# Fitting an antibody to the RNA-binding domain of ribonuclease 3

The surface this antibody covers spans two helices, part of a β-sheet and nearby loop residues, mixing leucines with charged side chains. It belongs to the double-stranded RNA-binding (DRBM) domain of *Streptococcus mutans* ribonuclease 3.

The target sequence: DYKTALQELLQVDGDVLIDYEVLKESGPAHAKCFEVAVSMNHEKLSSGTGKSKKLAEQEAAKNALEKLQR

The starting antibody Fv: VH: QVQLQQSGPRLVRPSQTLSLTCAISGDSVTNALVDWSWIRQSPSRGLEWLGRTAIRFTVLNDYAVSVKSRITVNPDTSRNQFTLQLNSVTPEDTALYYCARERLNLWLDTPYTDYWGQGTLVTVSS VL: QSALTQPASVSGSPGQSITISCTGTSSNIGRGDYVSWYQQHPDKAPKVLLYEVTKRASGVSSRFSGSKSGNTASLTISGLQAEDQADYHCSSIDIDGRTVFGGGTKLTVL

Antibody residues are marked HC (heavy chain) or LC (light chain) and numbered sequentially along each chain; unmarked residues belong to the target. All structures and outcomes here are computed, not measured. Each mutant is compared with the current lead, initially the starting Fv.

## The helix around Leu9 and the polar rim

HC Phe57, in CDR-H2, rests against Ala5, Leu9 and Gln69. How does HC F57L compare with the current lead? Its predicted affinity falls far short. Leucine reaches only Leu9, which suggests that the broad ring is needed to span the two helices.

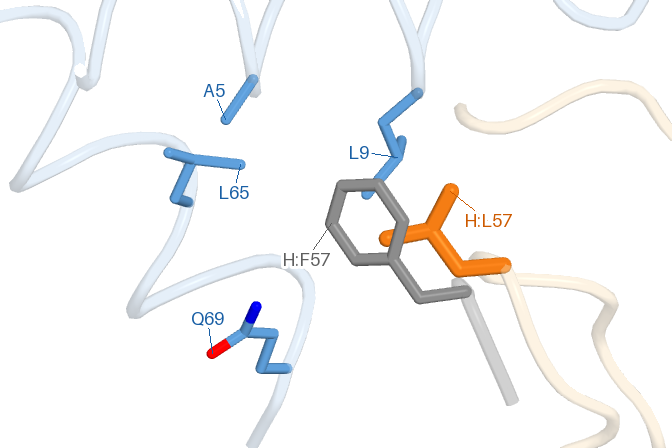
HC F57L, with the old side chain gray, the new one orange, and target Ala5, Leu9, Leu65 and Gln69 blue. Dashes in these pictures mark polar contacts in a single prediction; the discussion ignores those that don't recur across predictions.

In CDR-H1, HC Ser28 grazes Asp13, while HC Ala32 tucks against Leu9 and Leu10. Does HC S28R with HC A32F make a stronger binder? No, it is predicted to be much weaker. The mutant cannot be placed reliably on the target. Phenylalanine may overcrowd the alanine's site, though the pair does not separate the two effects.

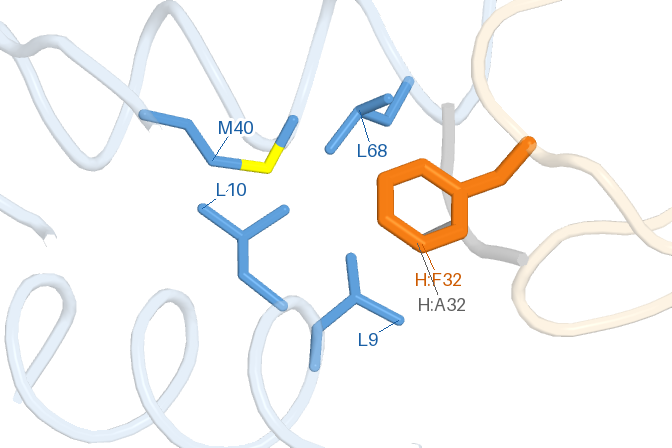
HC A32F beside target Leu9, Leu10, Met40 and Leu68.

HC Arg103, in CDR-H3, forms a salt bridge with Glu43. Does HC R103K, together with HC S28H beside Asp13, weaken or strengthen the association? It strengthens it in the model, and this mutant becomes the current lead. The histidine lies against Asp13, while the lysine makes no lasting contact. Either could be responsible, but that salt bridge appears dispensable.

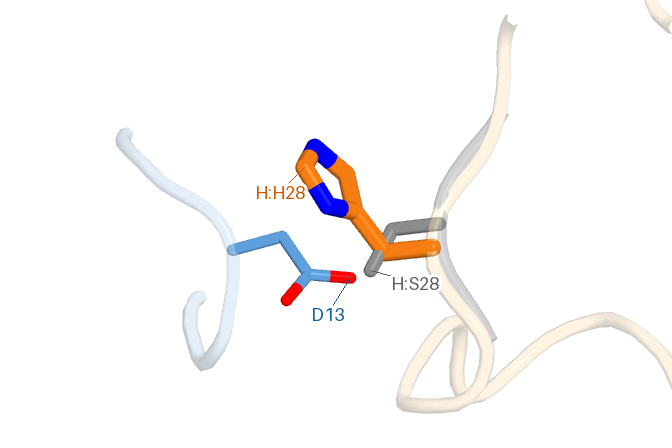
HC S28H beside target Asp13.

HC Asp109 forms another salt bridge, with Arg70. Is there any benefit from HC D109I? None: it is a large predicted liability. Isoleucine leans on Lys67 instead, and that nonpolar contact probably cannot replace the charge pairing.

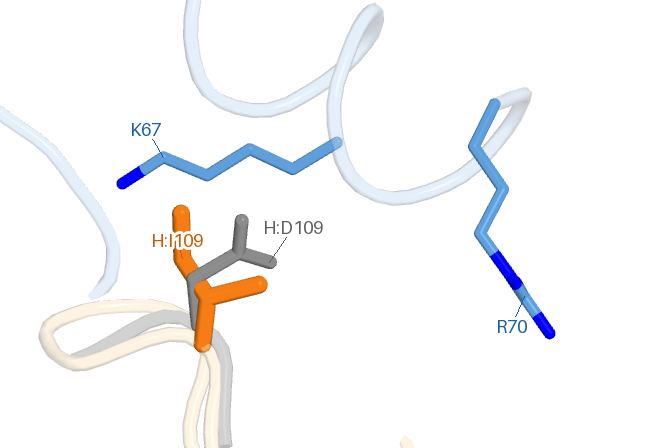
HC D109I with target Lys67 and Arg70.

HC Asn31 hydrogen-bonds to Asp13 through its backbone. HC Arg56 lies across Leu9 and Leu68 and hydrogen-bonds to the latter's backbone. Is it true that HC N31H plus HC R56W weakens binding? Yes, predicted binding drops sharply, and the bound arrangement becomes uncertain. A rigid tryptophan may not reproduce arginine's flexible reach, although the histidine could share the blame.

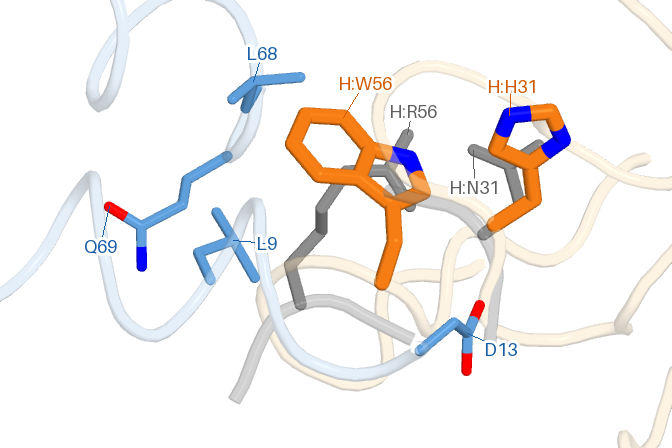
HC R56W and HC N31H, overlaid on the earlier pose, near target Leu9, Asp13, Leu68 and Gln69.

## The strand at Leu45 and the loop at Asp13

HC Leu106 sits among Leu45, Lys67 and Leu68, with a backbone hydrogen bond to Lys67. Does HC L106D leave binding intact? No, it badly impairs modelled binding. The aspartate ends up near the similarly charged Glu43, and CDR-H3 rearranges its contacts. HC Lys103 pairs with Glu43, while HC Trp107 leaves Ala37 and trades its backbone bond with Leu45 for bonds to Lys44 and Lys67. The leucine's largely nonpolar site probably rejects a carboxylate.

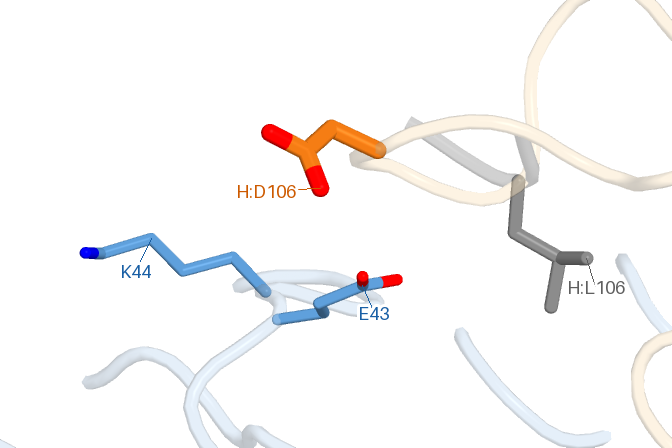
HC L106D near target Glu43 and Lys44, with the old binder overlaid on the new pose.

In the current lead, HC His28 touches Asp13 and HC Ala32 touches Leu9. How does HC H28S with HC A32P compare? It closely matches in predicted affinity and is not kept. Serine hydrogen-bonds to Asp13, and proline meets Leu9, Leu10 and Val12. Its compact ring seems to fit, but the extra contacts bring no net gain.

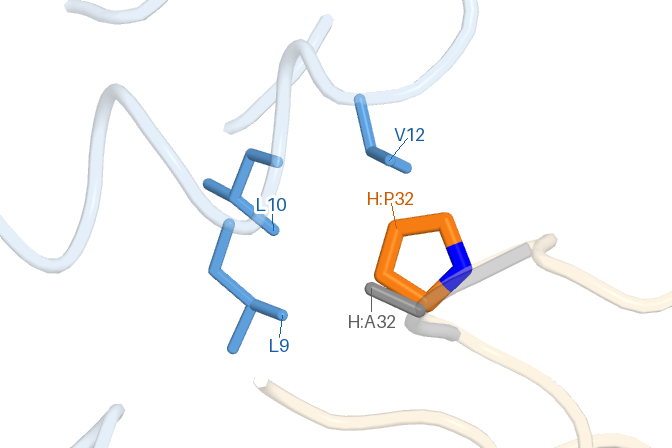
HC A32P with target Leu9, Leu10 and Val12.

Does HC H28R, replacing the histidine that rests on Asp13, make a stronger binder? No, the two are predicted to be equivalent, so histidine stays. Arginine touches Asp13 without forming a salt bridge, and HC Asn31 loses its backbone bond there. This tolerance of arginine points to HC A32F as the likelier problem in the earlier pair.

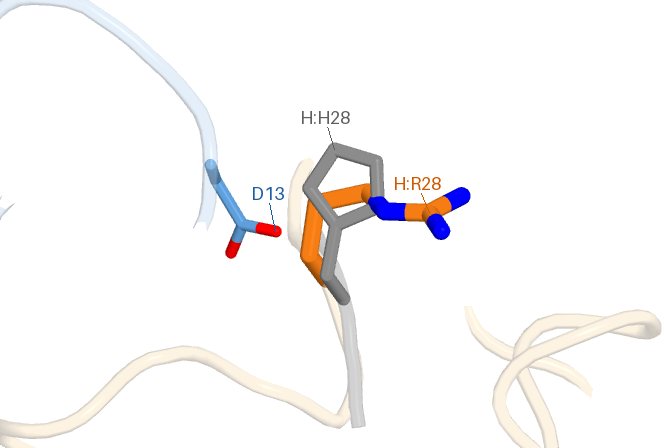
HC H28R beside target Asp13.

HC Trp107 covers Ala37 and the strand from Lys44 to Ser47, bonding backbone to backbone with Leu45. HC Arg56 holds Leu9 and Leu68. Does HC R56F with HC W107D weaken or strengthen the association? It greatly weakens it in the prediction, leaving no dependable bound structure. Losing a broad aromatic surface and losing arginine's hydrogen bond are both plausible causes.

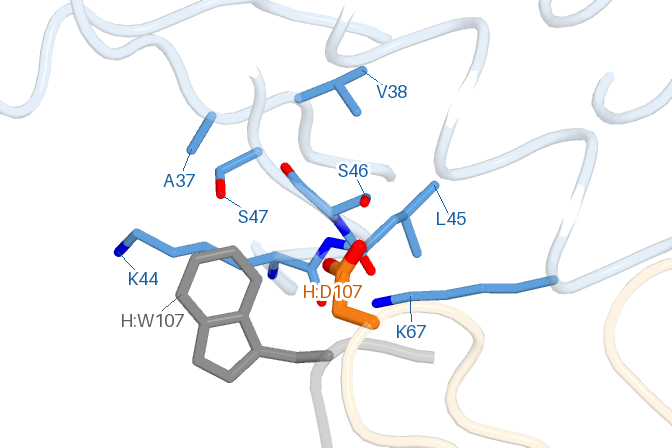
HC W107D, overlaid on the earlier pose, with target Ala37, Val38, Lys44 to Ser47, and Lys67.

## Around Leu68, Gln69 and Arg70

HC Phe57 spans Ala5, Leu9 and Gln69, whereas HC Lys103 has no regular partner. Is there any benefit from HC F57L combined with HC K103R? None, and the predicted cost is large. The Glu43 salt bridge returns, but leucine again reaches only Leu9. Since HC F57L was also harmful alone, the missing ring is the likely cause.

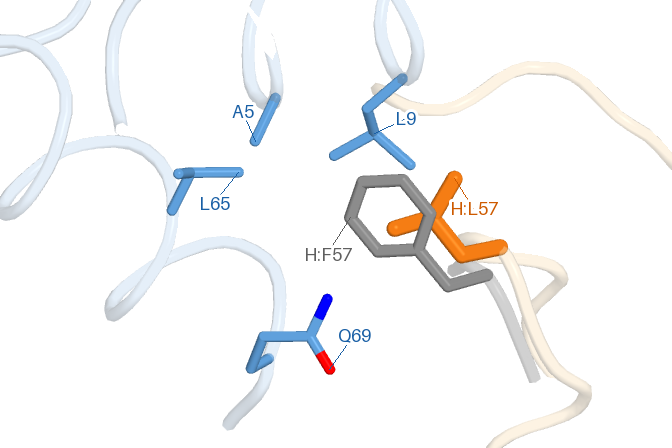
HC F57L among target Ala5, Leu9, Leu65 and Gln69.

LC Gly97, in CDR-L3, has no consistent contact with the target. True or false: LC G97R makes a weaker binder? False. Predicted binding improves, and this mutant becomes the current lead. The arginine lies against Arg70, and HC Leu106 now also reaches Ala64. Like charges normally repel, but arginines can stack, and HC Asp109 may offset the charge. The contacts alone do not settle the reason.

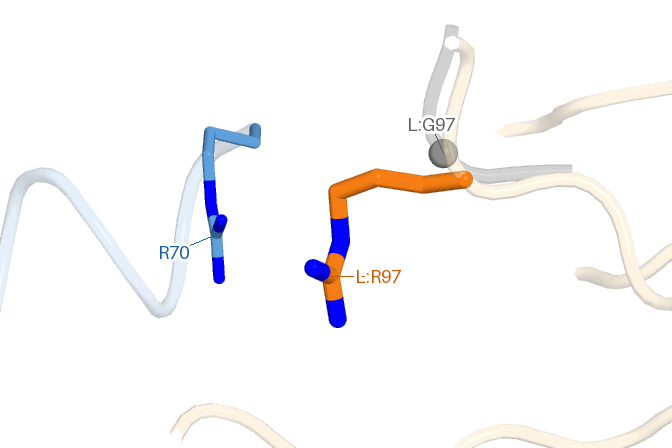
LC G97R beside target Arg70.

HC Arg56 still grips Leu9 and Leu68, and HC Phe57 now covers Ala5 and Leu9. How does HC R56N with HC F57M compare? It falls far below the current lead in computed affinity, with no trustworthy placement. Shortening one side chain and removing its neighbour's ring probably leaves CDR-H2 too little surface against the helices.

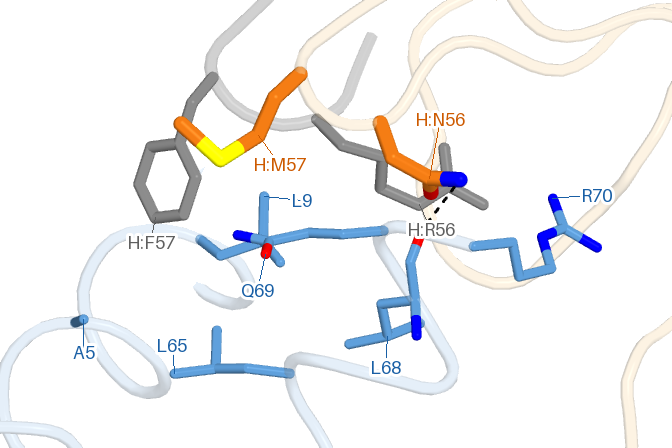
HC R56N and HC F57M near target Ala5, Leu9, Leu68 and Gln69.

## From Asp13 across to the C-terminal helix

HC Thr30 hydrogen-bonds to Asp13, and HC Leu106 nestles among Leu45, Ala64, Lys67 and Leu68. Does HC T30N with HC L106I bind more strongly? No, it is predicted to bind far more weakly. Asparagine gives up the Asp13 bond and only brushes Val12, while isoleucine loses Ala64 but keeps the other contacts.

Elsewhere, HC His28 gains Val12, HC Arg56 gains Gln69, HC Trp107 adds a backbone bond to Lys67, and the charge of LC Arg97 moves away from Arg70. The lost hydrogen bond or isoleucine's different branching may outweigh these shifts.

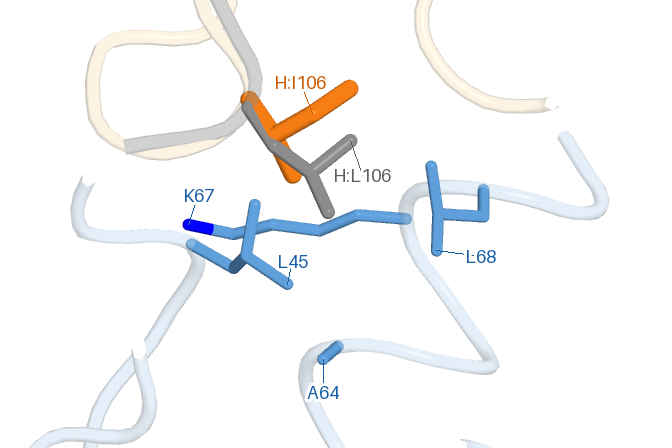
HC L106I among target Leu45, Ala64, Lys67 and Leu68.

HC His28 rests on Asp13, which also bonds to the backbone of HC Asn31. Does HC H28S with HC N31K weaken or strengthen the association? It strengthens the modelled association, and both mutations join the current lead. Serine hydrogen-bonds to Asp13, and lysine keeps the backbone bond. HC Ala32 shifts from Leu9 to Leu10, and HC Leu33 picks up Leu68. Positive charge near Asp13 may help, but no salt bridge appears and neither mutation is tested alone.

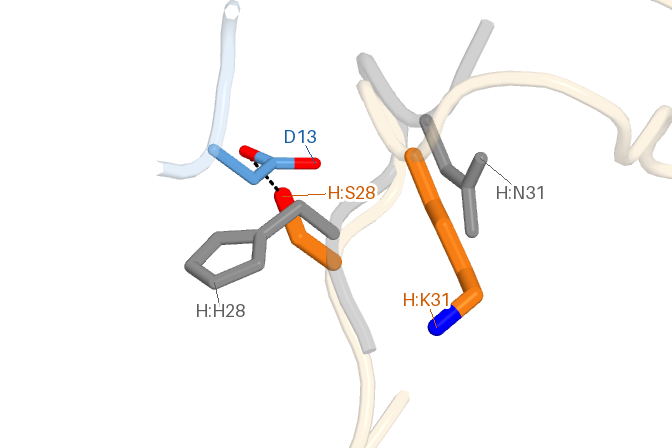
HC H28S and HC N31K around target Asp13.

HC Trp107 lies along Lys44 to Ser47, and HC Asp109 pairs with Arg70. Is there any benefit from HC W107F with HC D109Y? None: the pair is a serious predicted liability. Phenylalanine keeps the Leu45 backbone bond but misses Ser47, and tyrosine settles against Lys67. The lost salt bridge probably matters, as with HC D109I, and the smaller ring may add to the cost.

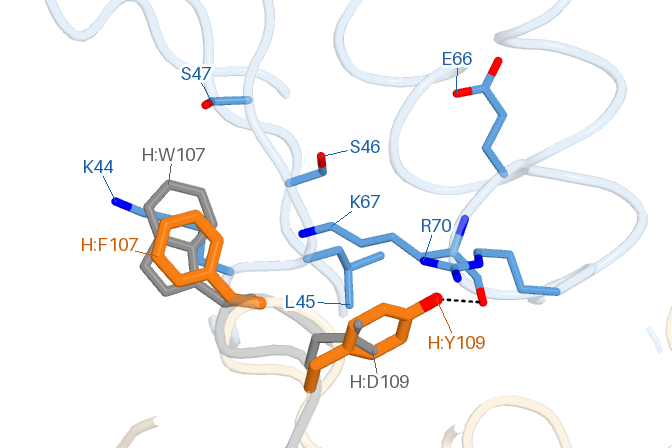
HC W107F and HC D109Y with target Lys44 to Ser47, Glu66, Lys67 and Arg70.

With HC Phe57 on Ala5 and Leu9, and HC Asp109 paired with Arg70, does HC F57M plus HC D109S leave binding intact? No, predicted binding suffers heavily. Methionine merely skims Gln69, and serine hardly reaches Lys67. Both the lost aromatic packing and the lost charge pair probably contribute.

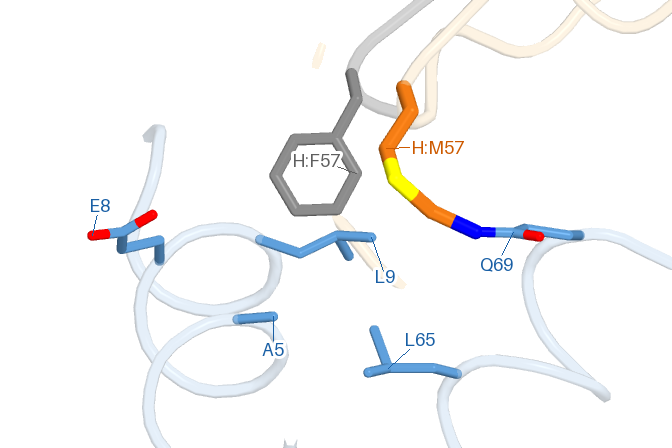
HC F57M near target Ala5, Glu8, Leu9, Leu65 and Gln69.

## What this surface wants

The best design carries HC N31K, HC R103K and LC G97R, with HC position 28 back at serine. It is predicted to bind far better than the starting Fv, through a confidently modelled interface.

Its sequence: VH: QVQLQQSGPRLVRPSQTLSLTCAISGDSVTKALVDWSWIRQSPSRGLEWLGRTAIRFTVLNDYAVSVKSRITVNPDTSRNQFTLQLNSVTPEDTALYYCAREKLNLWLDTPYTDYWGQGTLVTVSS VL: QSALTQPASVSGSPGQSITISCTGTSSNIGRGDYVSWYQQHPDKAPKVLLYEVTKRASGVSSRFSGSKSGNTASLTISGLQAEDQADYHCSSIDIDRRTVFGGGTKLTVL

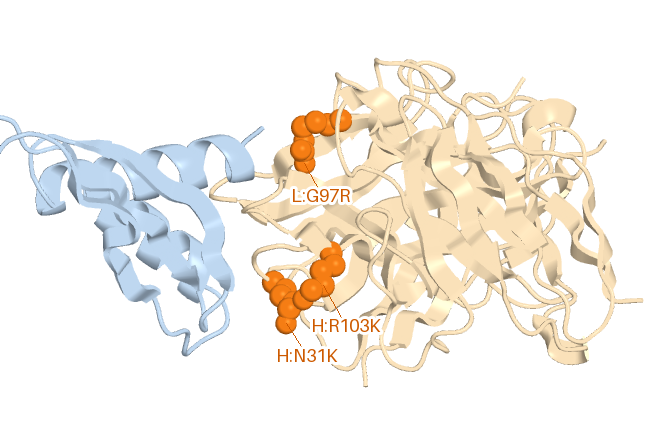
The whole final complex, with the target pale blue, the binder pale orange, and side chains that differ from the start as orange spheres.

The predictions favor keeping a closely fitted hydrophobic centre: an aromatic ring at HC Phe57 against Ala5 and Leu9, and HC Leu106 between Leu45 and the C-terminal helix. They also favor an acid at HC Asp109 to pair with Arg70. The large ring of HC Trp107, the long hydrogen-bonding side chain of HC Arg56 and the hydroxyl of HC Thr30 look worth keeping too, though that evidence comes only from double mutants.

The predicted gains lie at the rim, with arginine at LC 97 and, as parts of paired mutations, lysines at HC 31 and HC 103. HC 28 accepts serine, histidine or arginine, while HC 32 seems to need something compact. The predictions argue against bulk at HC 32, negative charge in the hydrophobic centre, replacing the HC Phe57 ring with an aliphatic chain, and giving up the salt bridge to Arg70.